Interviewer: The target is a periplasmic heavy metal sensor from Prevotellaceae: MNKTCVQRMITLFIGLLLTEILAAQPKEGFDPERFQADLEQFITAEAVLTAQEAAIFFPVYREMRKEQYAIFGQMKRYRFTDVTDDKASHKAIEEKDKLDIQIKELQQKYHDKFMKLLPAGKVLKIIKAEDKFHRQAFRRMAKRKPH

The starting binder is an antibody Fv: VH: EVQLVESGGGLIQPGGSLRLSCVVSGFDIIMYIYSWIRQAPGKGLEWVSVIRFDGNTYYADSVKGRFTISRDSSQNTLYLQMNSLRAEDTAVYYCARAFLYIDAWGQGTLVTVSS VL: DIQMTQSPSPLSASVGDRVTITCQASQDIRQLLNWYQQKPGKAPKLLIHDANTLHAGVPSRFSGSGSGTDFTFTISSLQPEDIATYYCQQDYSKPYTFGGGTKVEIK

A model of the two together, with the target as the first chain:
């Protein structure tokens, strides 16, 4: 099993989870609009987007992010199911699997849209940049643990 | 408001040439994909050509080598140069704007190729 | 090239009827399918994009569904102003081909 393949499969979920955790922090120290701006600036630099490419791409990218948060919010609800209740647990697994499938279908839908806007090679650079940004942000959060 | 206005249609003999223009107003032409789409009398819609954000072009096989799509960003105008015209090129020619899908069409200009 | 096959054509219905038009792609186009309305002497007008998303300002009696190769366009209650030819179009792969059109007429 390739370590890089495992990281790619996990990275989108980590990025969604990280954003939810950071948004739940006290107002002091976290600014969701600044975090989004940093993400977009990182993608621009890493994927070498021109001003035209960025102006075309990011409005559609923000639509995807909005829909991702809506689906991910539904998953948050099912994370707190009482595992000692077998019937509730069974239903929670079914609903979680449906939401996981929805997220992957959403990702495919938006990757198709991105490829209508930009060449596929540029879209792949953007995906890699997004993955790298989230990995770096996750590592910074993990290092903030108390002594 | 978005407007696309085609012009340059008319009657031409087989083998002739014609240049269609589409003047775009209300936005910068380089921020969208533009297509020429034609409709023969009493027939359906046929995709003819496209120019993308970066200036790359594509053509339907039926017109490849004879038609050239281009744009002039200083005049906010899309062009279709049609050479070696044939009777089957007779149609109303529409210019169309797309970002992710076609969301605006011009009124069309009629090209009649007849001897 | 991806061939798009529309049916029926033509179609006659009464005011208030549910109208269904189908569109079949020659290969998997996911959900990258649009529906256009063209009234006589007019340019086409976008109704639905991405198979099932209503364009802004389009009445809710229009709907679309499907994915892969099989797609459906529905008018839930036909109105007199819905007399037109309807076209599907794939925008998955160039050239972005259209279906042959379905002319909807009032009985």
């Amino acid at each position: 099993m390739n370590k890089t393949c495992v990281q790619r499969m996990i990275t989108l979920f980590i990025g969604l989870l990280l954003t939810e955790i950071l948004a739940a922090q006290p107002k002091e120290g976290f600014d969701p609009e600044r975090f989004q701006a940093d993400l977009e600036q990182f993608i621009t630099a890493e994927a070498v987007l021109t001003a035209q490419e960025a102006a075309i791409f990011f409005p559609v990218y923000r639509e995807m992010r909005k829909e991702q948060y809506a689906i991910f919010g539904q998953m948050k609800r099912y994370r707190f199911t009482d595992v000692t209740d077998d019937k509730a647990s069974h239903k929670a697994i079914e609903e979680k699997d449906k939401l996981d499938i929805q997220i992957k279908e959403l990702q495919q839908k938006y990757h198709d849209k991105f490829m209508k806007l930009l060449p596929a090679g540029k879209v792949l650079k953007i995906i890699k940049a997004e993955d790298k940004f989230h990995r770096q942000a996750f590592r910074r959060m993990a290092k903030r643990k108390p002594h | 408001e978005v407007q696309l206005v085609e012009s340059g249609g008319g009657l031409i003999q087989p083998g002739g040439s014609l240049r269609l223009s589409c003047v775009v107003s209300g936005f910068d032409i380089i921020m969208y994909i533009y297509s020429w789409i034609r409709q023969a009398p009493g027939k359906g819609l046929e995709w003819v050509s496209v120019i993308r954000f970066d200036g790359n072009t594509y053509y339907a096989d039926s017109v490849k080598g004879r038609f050239t799509i281009s744009r002039d960003s200083s005049q906010n105008t899309l062009y279709l140069q049609m050479n070696s015209l044939r009777a089957e090129d007779t149609a109303v020619y529409y210019c169309a704007r797309a970002f992710l899908y076609i969301d605006a069409w011009g009124q069309g200009t009629l090209v009649t190729v007849s001897s | 090239d991806i061939q798009m096959t529309q049916s029926p054509s033509p179609l006659s219905a009464s005011v208030g009827d549910r109208v269904t038009i189908t569109c079949q792609a020659s290969q998997d186009i996911r959900q990258l399918l649009n529906w256009y309305q063209q009234k006589p002497g007019k340019a086409p007008k976008l109704l639905i994009h991405d198979a099932n998303t209503l364009h802004a300002g389009v009445p809710s009696r229009f709907s679309g569904s499907g994915s892969g190769t099989d797609f459906t366009f529905t008018i839930s209650s036909l109105q007199p102003e819905d007399i037109a030819t309807y076209y599907c179009q794939q925008d998955y792969s160039k050239p972005y081909t259209f279906g042959g059109g379905t002319k909807v007429e009032i009985k």

Where do they meet?

Designer: On a mostly helical site, though every structure and binding outcome here is predicted rather than measured. HC and LC mark the binder's heavy and light chains, each numbered sequentially. HC F53, F99 and L100 cover a hydrophobic patch formed by target I56, V60 and L117. Alongside it, LC R30, D50 and D91 form salt bridges with target D112, K113 and K116, respectively.

Interviewer: Is HC I30V and I33L with LC D91Q an improvement or a regression?

Designer: A predicted regression. Glutamine lacks the charge that pairs LC D91 with target K116, a possible cause, but the candidate has no reliable placement to inspect.

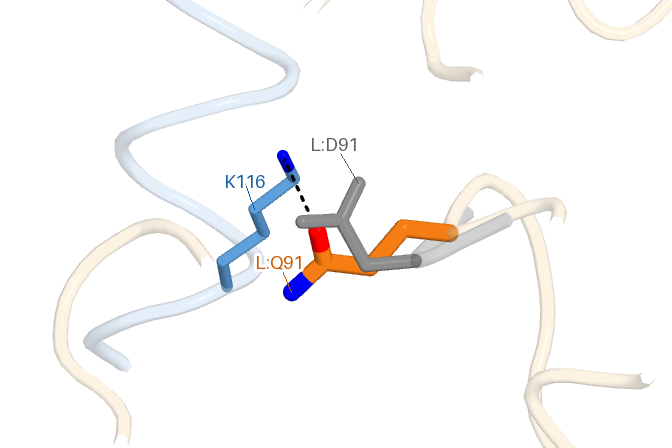
LC D91Q beside target K116, with the old side chain gray, the new one orange and target residues blue. The close-ups each come from a single predicted structure, whose polar contacts are dashed; the description keeps to bonds found in a majority of the models.

Interviewer: I'm thinking about HC I33F, F53L and L100Y. Worth it?

Designer: Probably not; binding is predicted to fall sharply. HC L100 nestles among target V60, K113, K116 and L117, where tyrosine may be too bulky, though the new arrangement is uncertain.

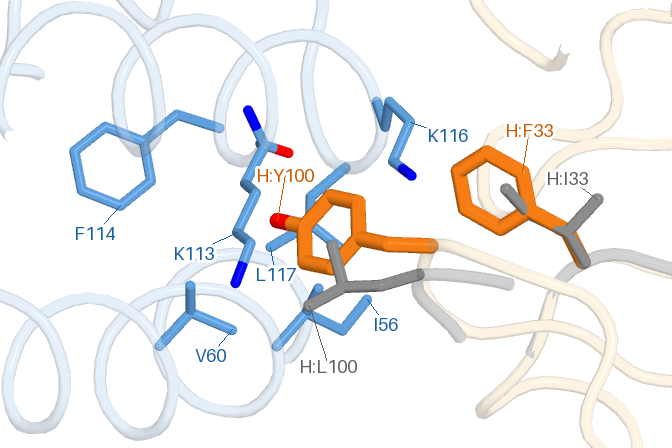
HC L100Y and I33F, overlaid on the earlier pose, near target I56, V60, K113, K116 and L117.

Interviewer: Is HC I33F, F53I and F99M worth synthesizing for tighter binding?

Designer: Probably not; predicted binding looks about unchanged. HC positions 53 and 99 give up target L117, while the new HC F33 reaches target I56 and L117, perhaps compensating.

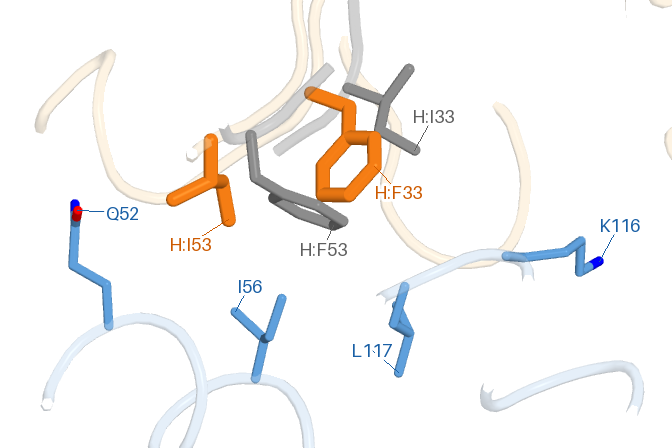
HC F53I and I33F with target Q52, I56, K116 and L117.

Interviewer: True or false: HC F53L with LC R30F and D91S would boost affinity.

Designer: False; computed affinity drops steeply, and no dependable pose emerges. The charged partners of target D112 and K116 both disappear, which plausibly contributes.

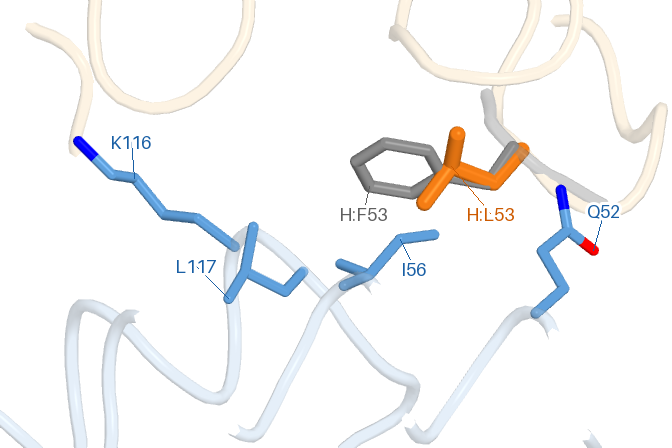
HC F53L, overlaid on the earlier pose, near target Q52, I56, K116 and L117.

Interviewer: Does HC F99Y with LC S93T gain affinity?

Designer: Yes, predicted affinity improves, and this becomes the working design. HC Y99 keeps the ring against target I56, V60 and L117 and adds a hydrogen bond to the backbone of target I56. That is the likelier cause, since LC position 93 makes no stable contact either way.

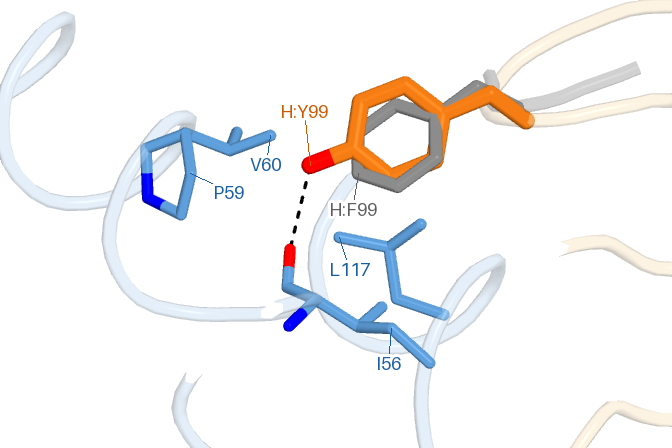
HC F99Y with target I56, P59, V60 and L117.

Interviewer: Is HC F53L with Y99V a step forward or back?

Designer: Back, by prediction. HC L53 retains only target I56, losing Q52, L117 and L118. The small HC V99 loses the hydrogen bond and only grazes the patch, probably leaving it poorly covered.

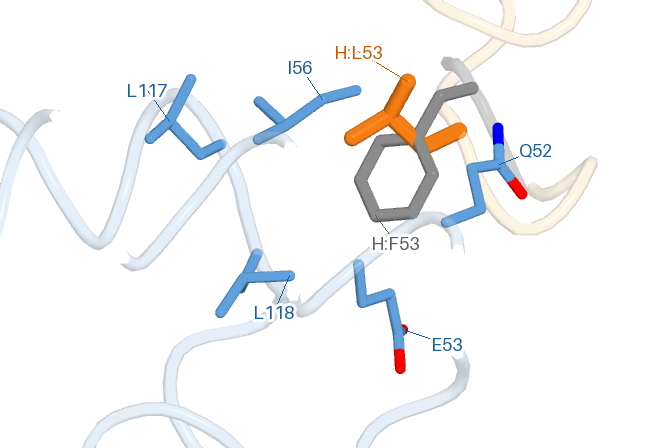
HC F53L with target Q52, E53, I56, L117 and L118.

Interviewer: What about HC F53Y with LC D50S and D91P? Worth trying?

Designer: Probably not; a large loss of binding is expected. The pose is unresolved, but proline cannot form a salt bridge with target K116 and may distort LC CDR3.

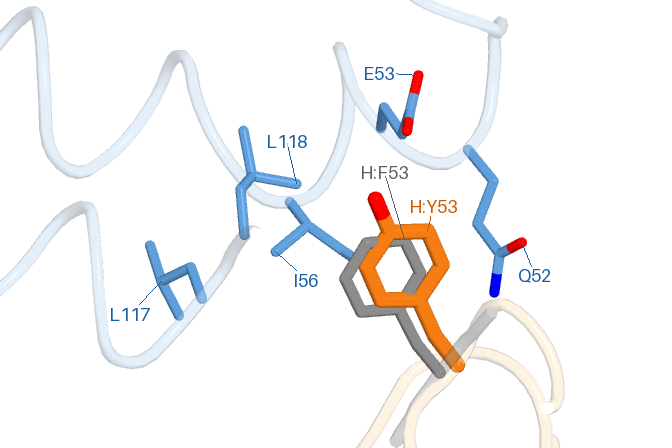
HC F53Y, overlaid on the earlier pose, near target Q52, I56, L117 and L118.

Interviewer: Is HC I30S, I33Q and F53A worth making?

Designer: Probably not; modelled binding stays about level. HC positions 30 and 53 keep their bonds to target Q52, which use the binder's backbone. The HC F53 ring contacts and HC R52 hydrogen bonds vanish, so they may be dispensable here.

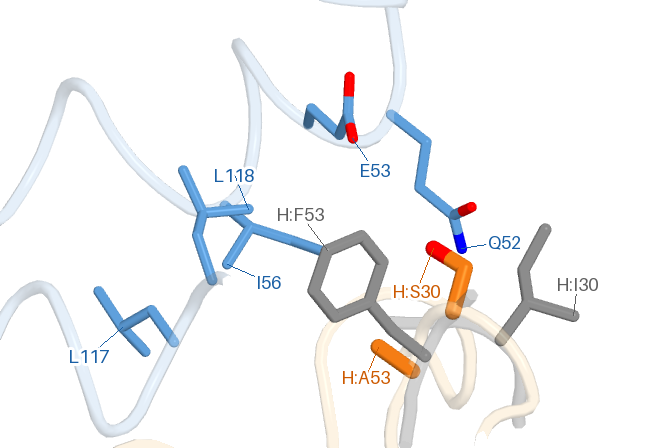
HC F53A and I30S with target Q52, I56, L117 and L118.

Interviewer: True or false: HC I30R, R52W and L100P would raise affinity.

Designer: False; predicted affinity is far lower. HC W52 loses arginine's bonds to the backbone of target K116 and L117. HC P100 loses target V60 and the backbone bond to target K116, consistent with proline's rigidity and missing amide hydrogen.

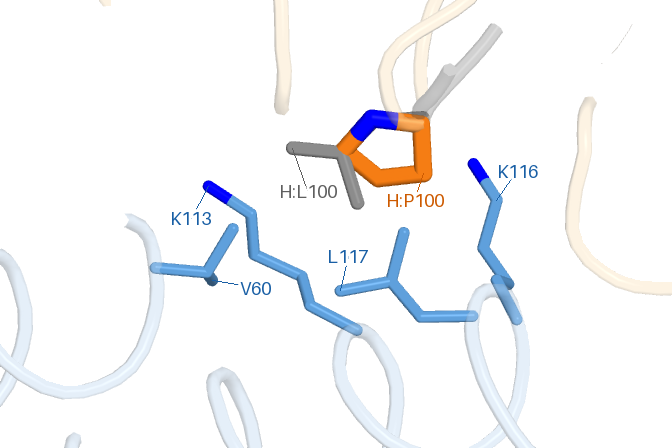
HC L100P with target V60, K113, K116 and L117.

Interviewer: Are LC L32R, D50S and Y92F a gain-of-affinity combination?

Designer: No, they reduce computed affinity. LC L32 rests against target D112 and K116, whereas arginine puts a positive charge near that lysine, probably repelling it. HC R52 and L100 each lose a hydrogen bond too.

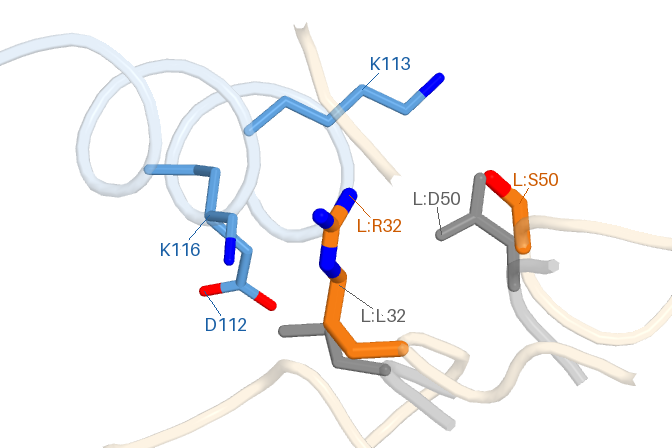
LC L32R and D50S with target D112, K113 and K116.

Interviewer: HC Y99E with LC R30I: improvement or regression?

Designer: A large predicted regression, with no trustworthy pose. Glutamate would bring charge onto the hydrophobic patch, and isoleucine cannot make the salt bridge to target D112. Either could hurt.

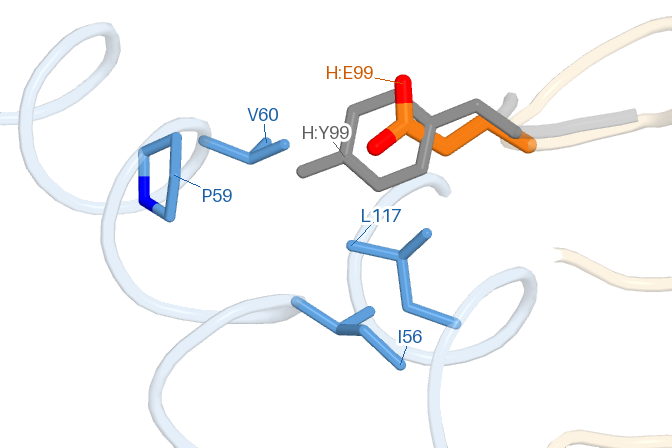
HC Y99E, overlaid on the earlier pose, near target I56, P59, V60 and L117.

Interviewer: I'm considering HC Y34H and N56S with LC L32H. Worth it?

Designer: Probably, yes. A gain in binding is predicted, and all three join the working design. LC H32 keeps leucine's packing and adds hydrogen bonds to target D112 and K116. That seems to outweigh some contacts lost by HC R52 and L100. Neither edited HC residue steadily touches the target.

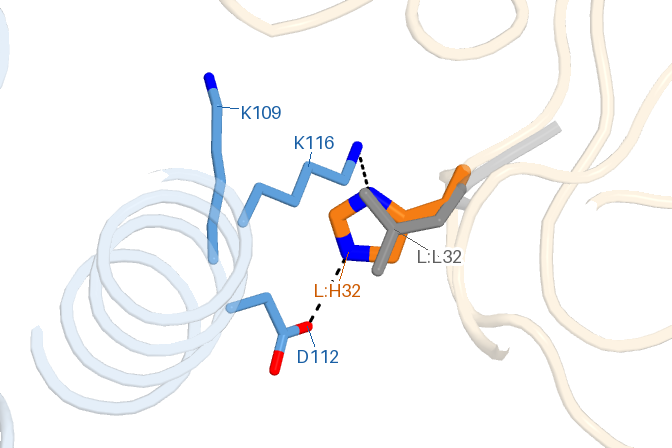
LC L32H with target K109, D112 and K116.

Interviewer: Should I synthesize HC I30L with LC R30L for tighter binding?

Designer: No, it is predicted to bind far worse. HC L30 keeps its backbone bond to target Q52, so suspicion falls on LC L30, which loses the salt bridge to target D112 and the hydrogen bond to target Q108. LC H32 also loses its bond to target D112.

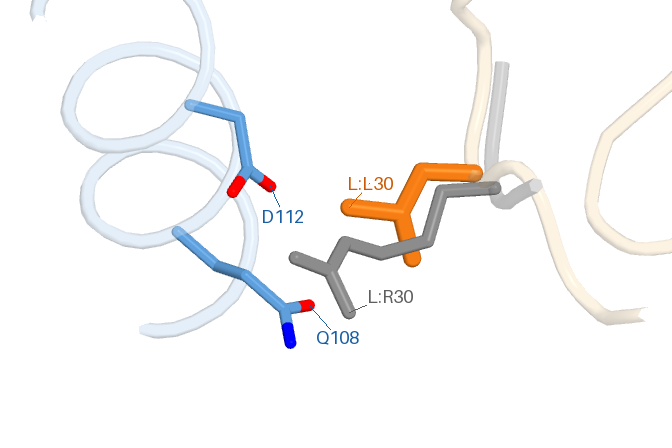
LC R30L with target Q108 and D112.

Interviewer: True or false: HC I30L and D54W with LC R30L would boost affinity.

Designer: False; expected affinity falls far below the working design's. HC D54 only brushes target P119, while tryptophan lies against target L117, L118 and P119. That extra packing apparently cannot replace the bonds to target D112, which are lost again.

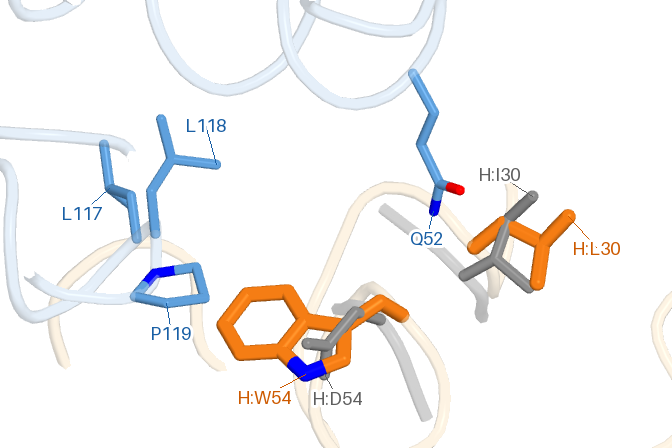
HC D54W and I30L with target Q52, L117, L118 and P119.

Interviewer: Does HC Y99F with LC D91I gain affinity?

Designer: No, modelled affinity drops greatly. HC F99 keeps its packing but loses the hydrogen bond, and LC I91 touches target K116 without pairing its charge. The starting design accommodates that phenylalanine, so I suspect the salt bridge more, though neither edit is isolated.

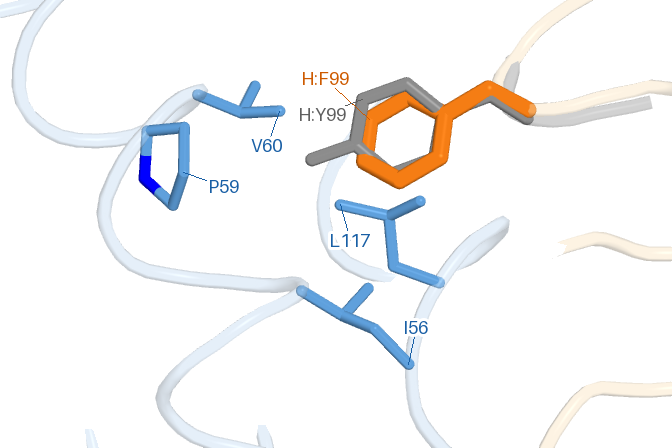
HC Y99F with target I56, P59, V60 and L117.

Interviewer: Is LC Q31G with P95K an improvement or a regression?

Designer: A predicted improvement, and both edits are kept. The contacts don't explain it: LC position 31 gives up a faint touch on target K109, LC position 95 has no lasting contact, and LC R30 loses its hydrogen bond to target Q108.

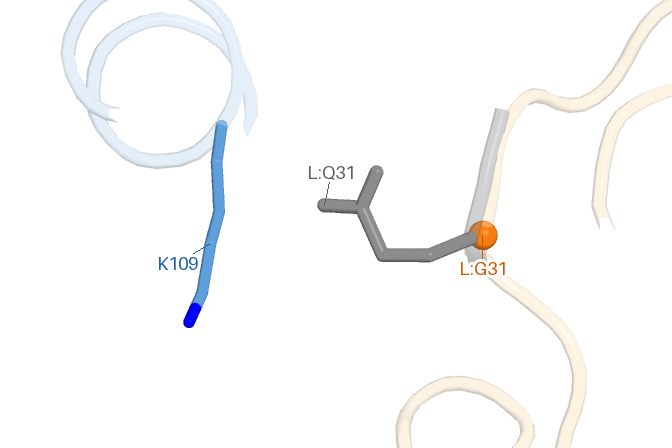
LC Q31G with target K109.

Interviewer: Which design is best overall?

Designer: That one, carrying HC Y34H, N56S and F99Y with LC Q31G, L32H, S93T and P95K. It is predicted to bind far better than the start, with a confidently modelled interface: VH: EVQLVESGGGLIQPGGSLRLSCVVSGFDIIMYIHSWIRQAPGKGLEWVSVIRFDGSTYYADSVKGRFTISRDSSQNTLYLQMNSLRAEDTAVYYCARAYLYIDAWGQGTLVTVSS VL: DIQMTQSPSPLSASVGDRVTITCQASQDIRGHLNWYQQKPGKAPKLLIHDANTLHAGVPSRFSGSGSGTDFTFTISSLQPEDIATYYCQQDYTKKYTFGGGTKVEIK

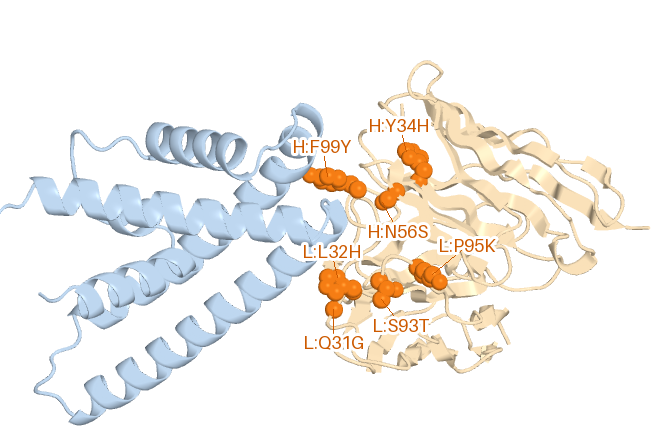
The final complex, target pale blue and binder pale orange, with side chains changed from the start as orange spheres.

Interviewer: So what does this target want from a binder?

Designer: The predictions favor hydrophobic cover beside matched charges, although edits come in groups, so individual roles are inferred. Over target I56, V60 and L117, they favor tyrosine at HC 99, which both packs and hydrogen bonds, with leucine next to it at HC 100. Around target D112 and K116, they favor arginine at LC 30, aspartate at LC 91 and a hydrogen-bonding histidine at LC 32. HC 30 and 53 hold target Q52 through their backbones and appear to tolerate small side chains.

They disfavor removing either of those salt bridges, even with added packing elsewhere. Candidates with arginine at LC 32, valine or glutamate at HC 99, or proline or tyrosine at HC 100 are also predicted to bind worse.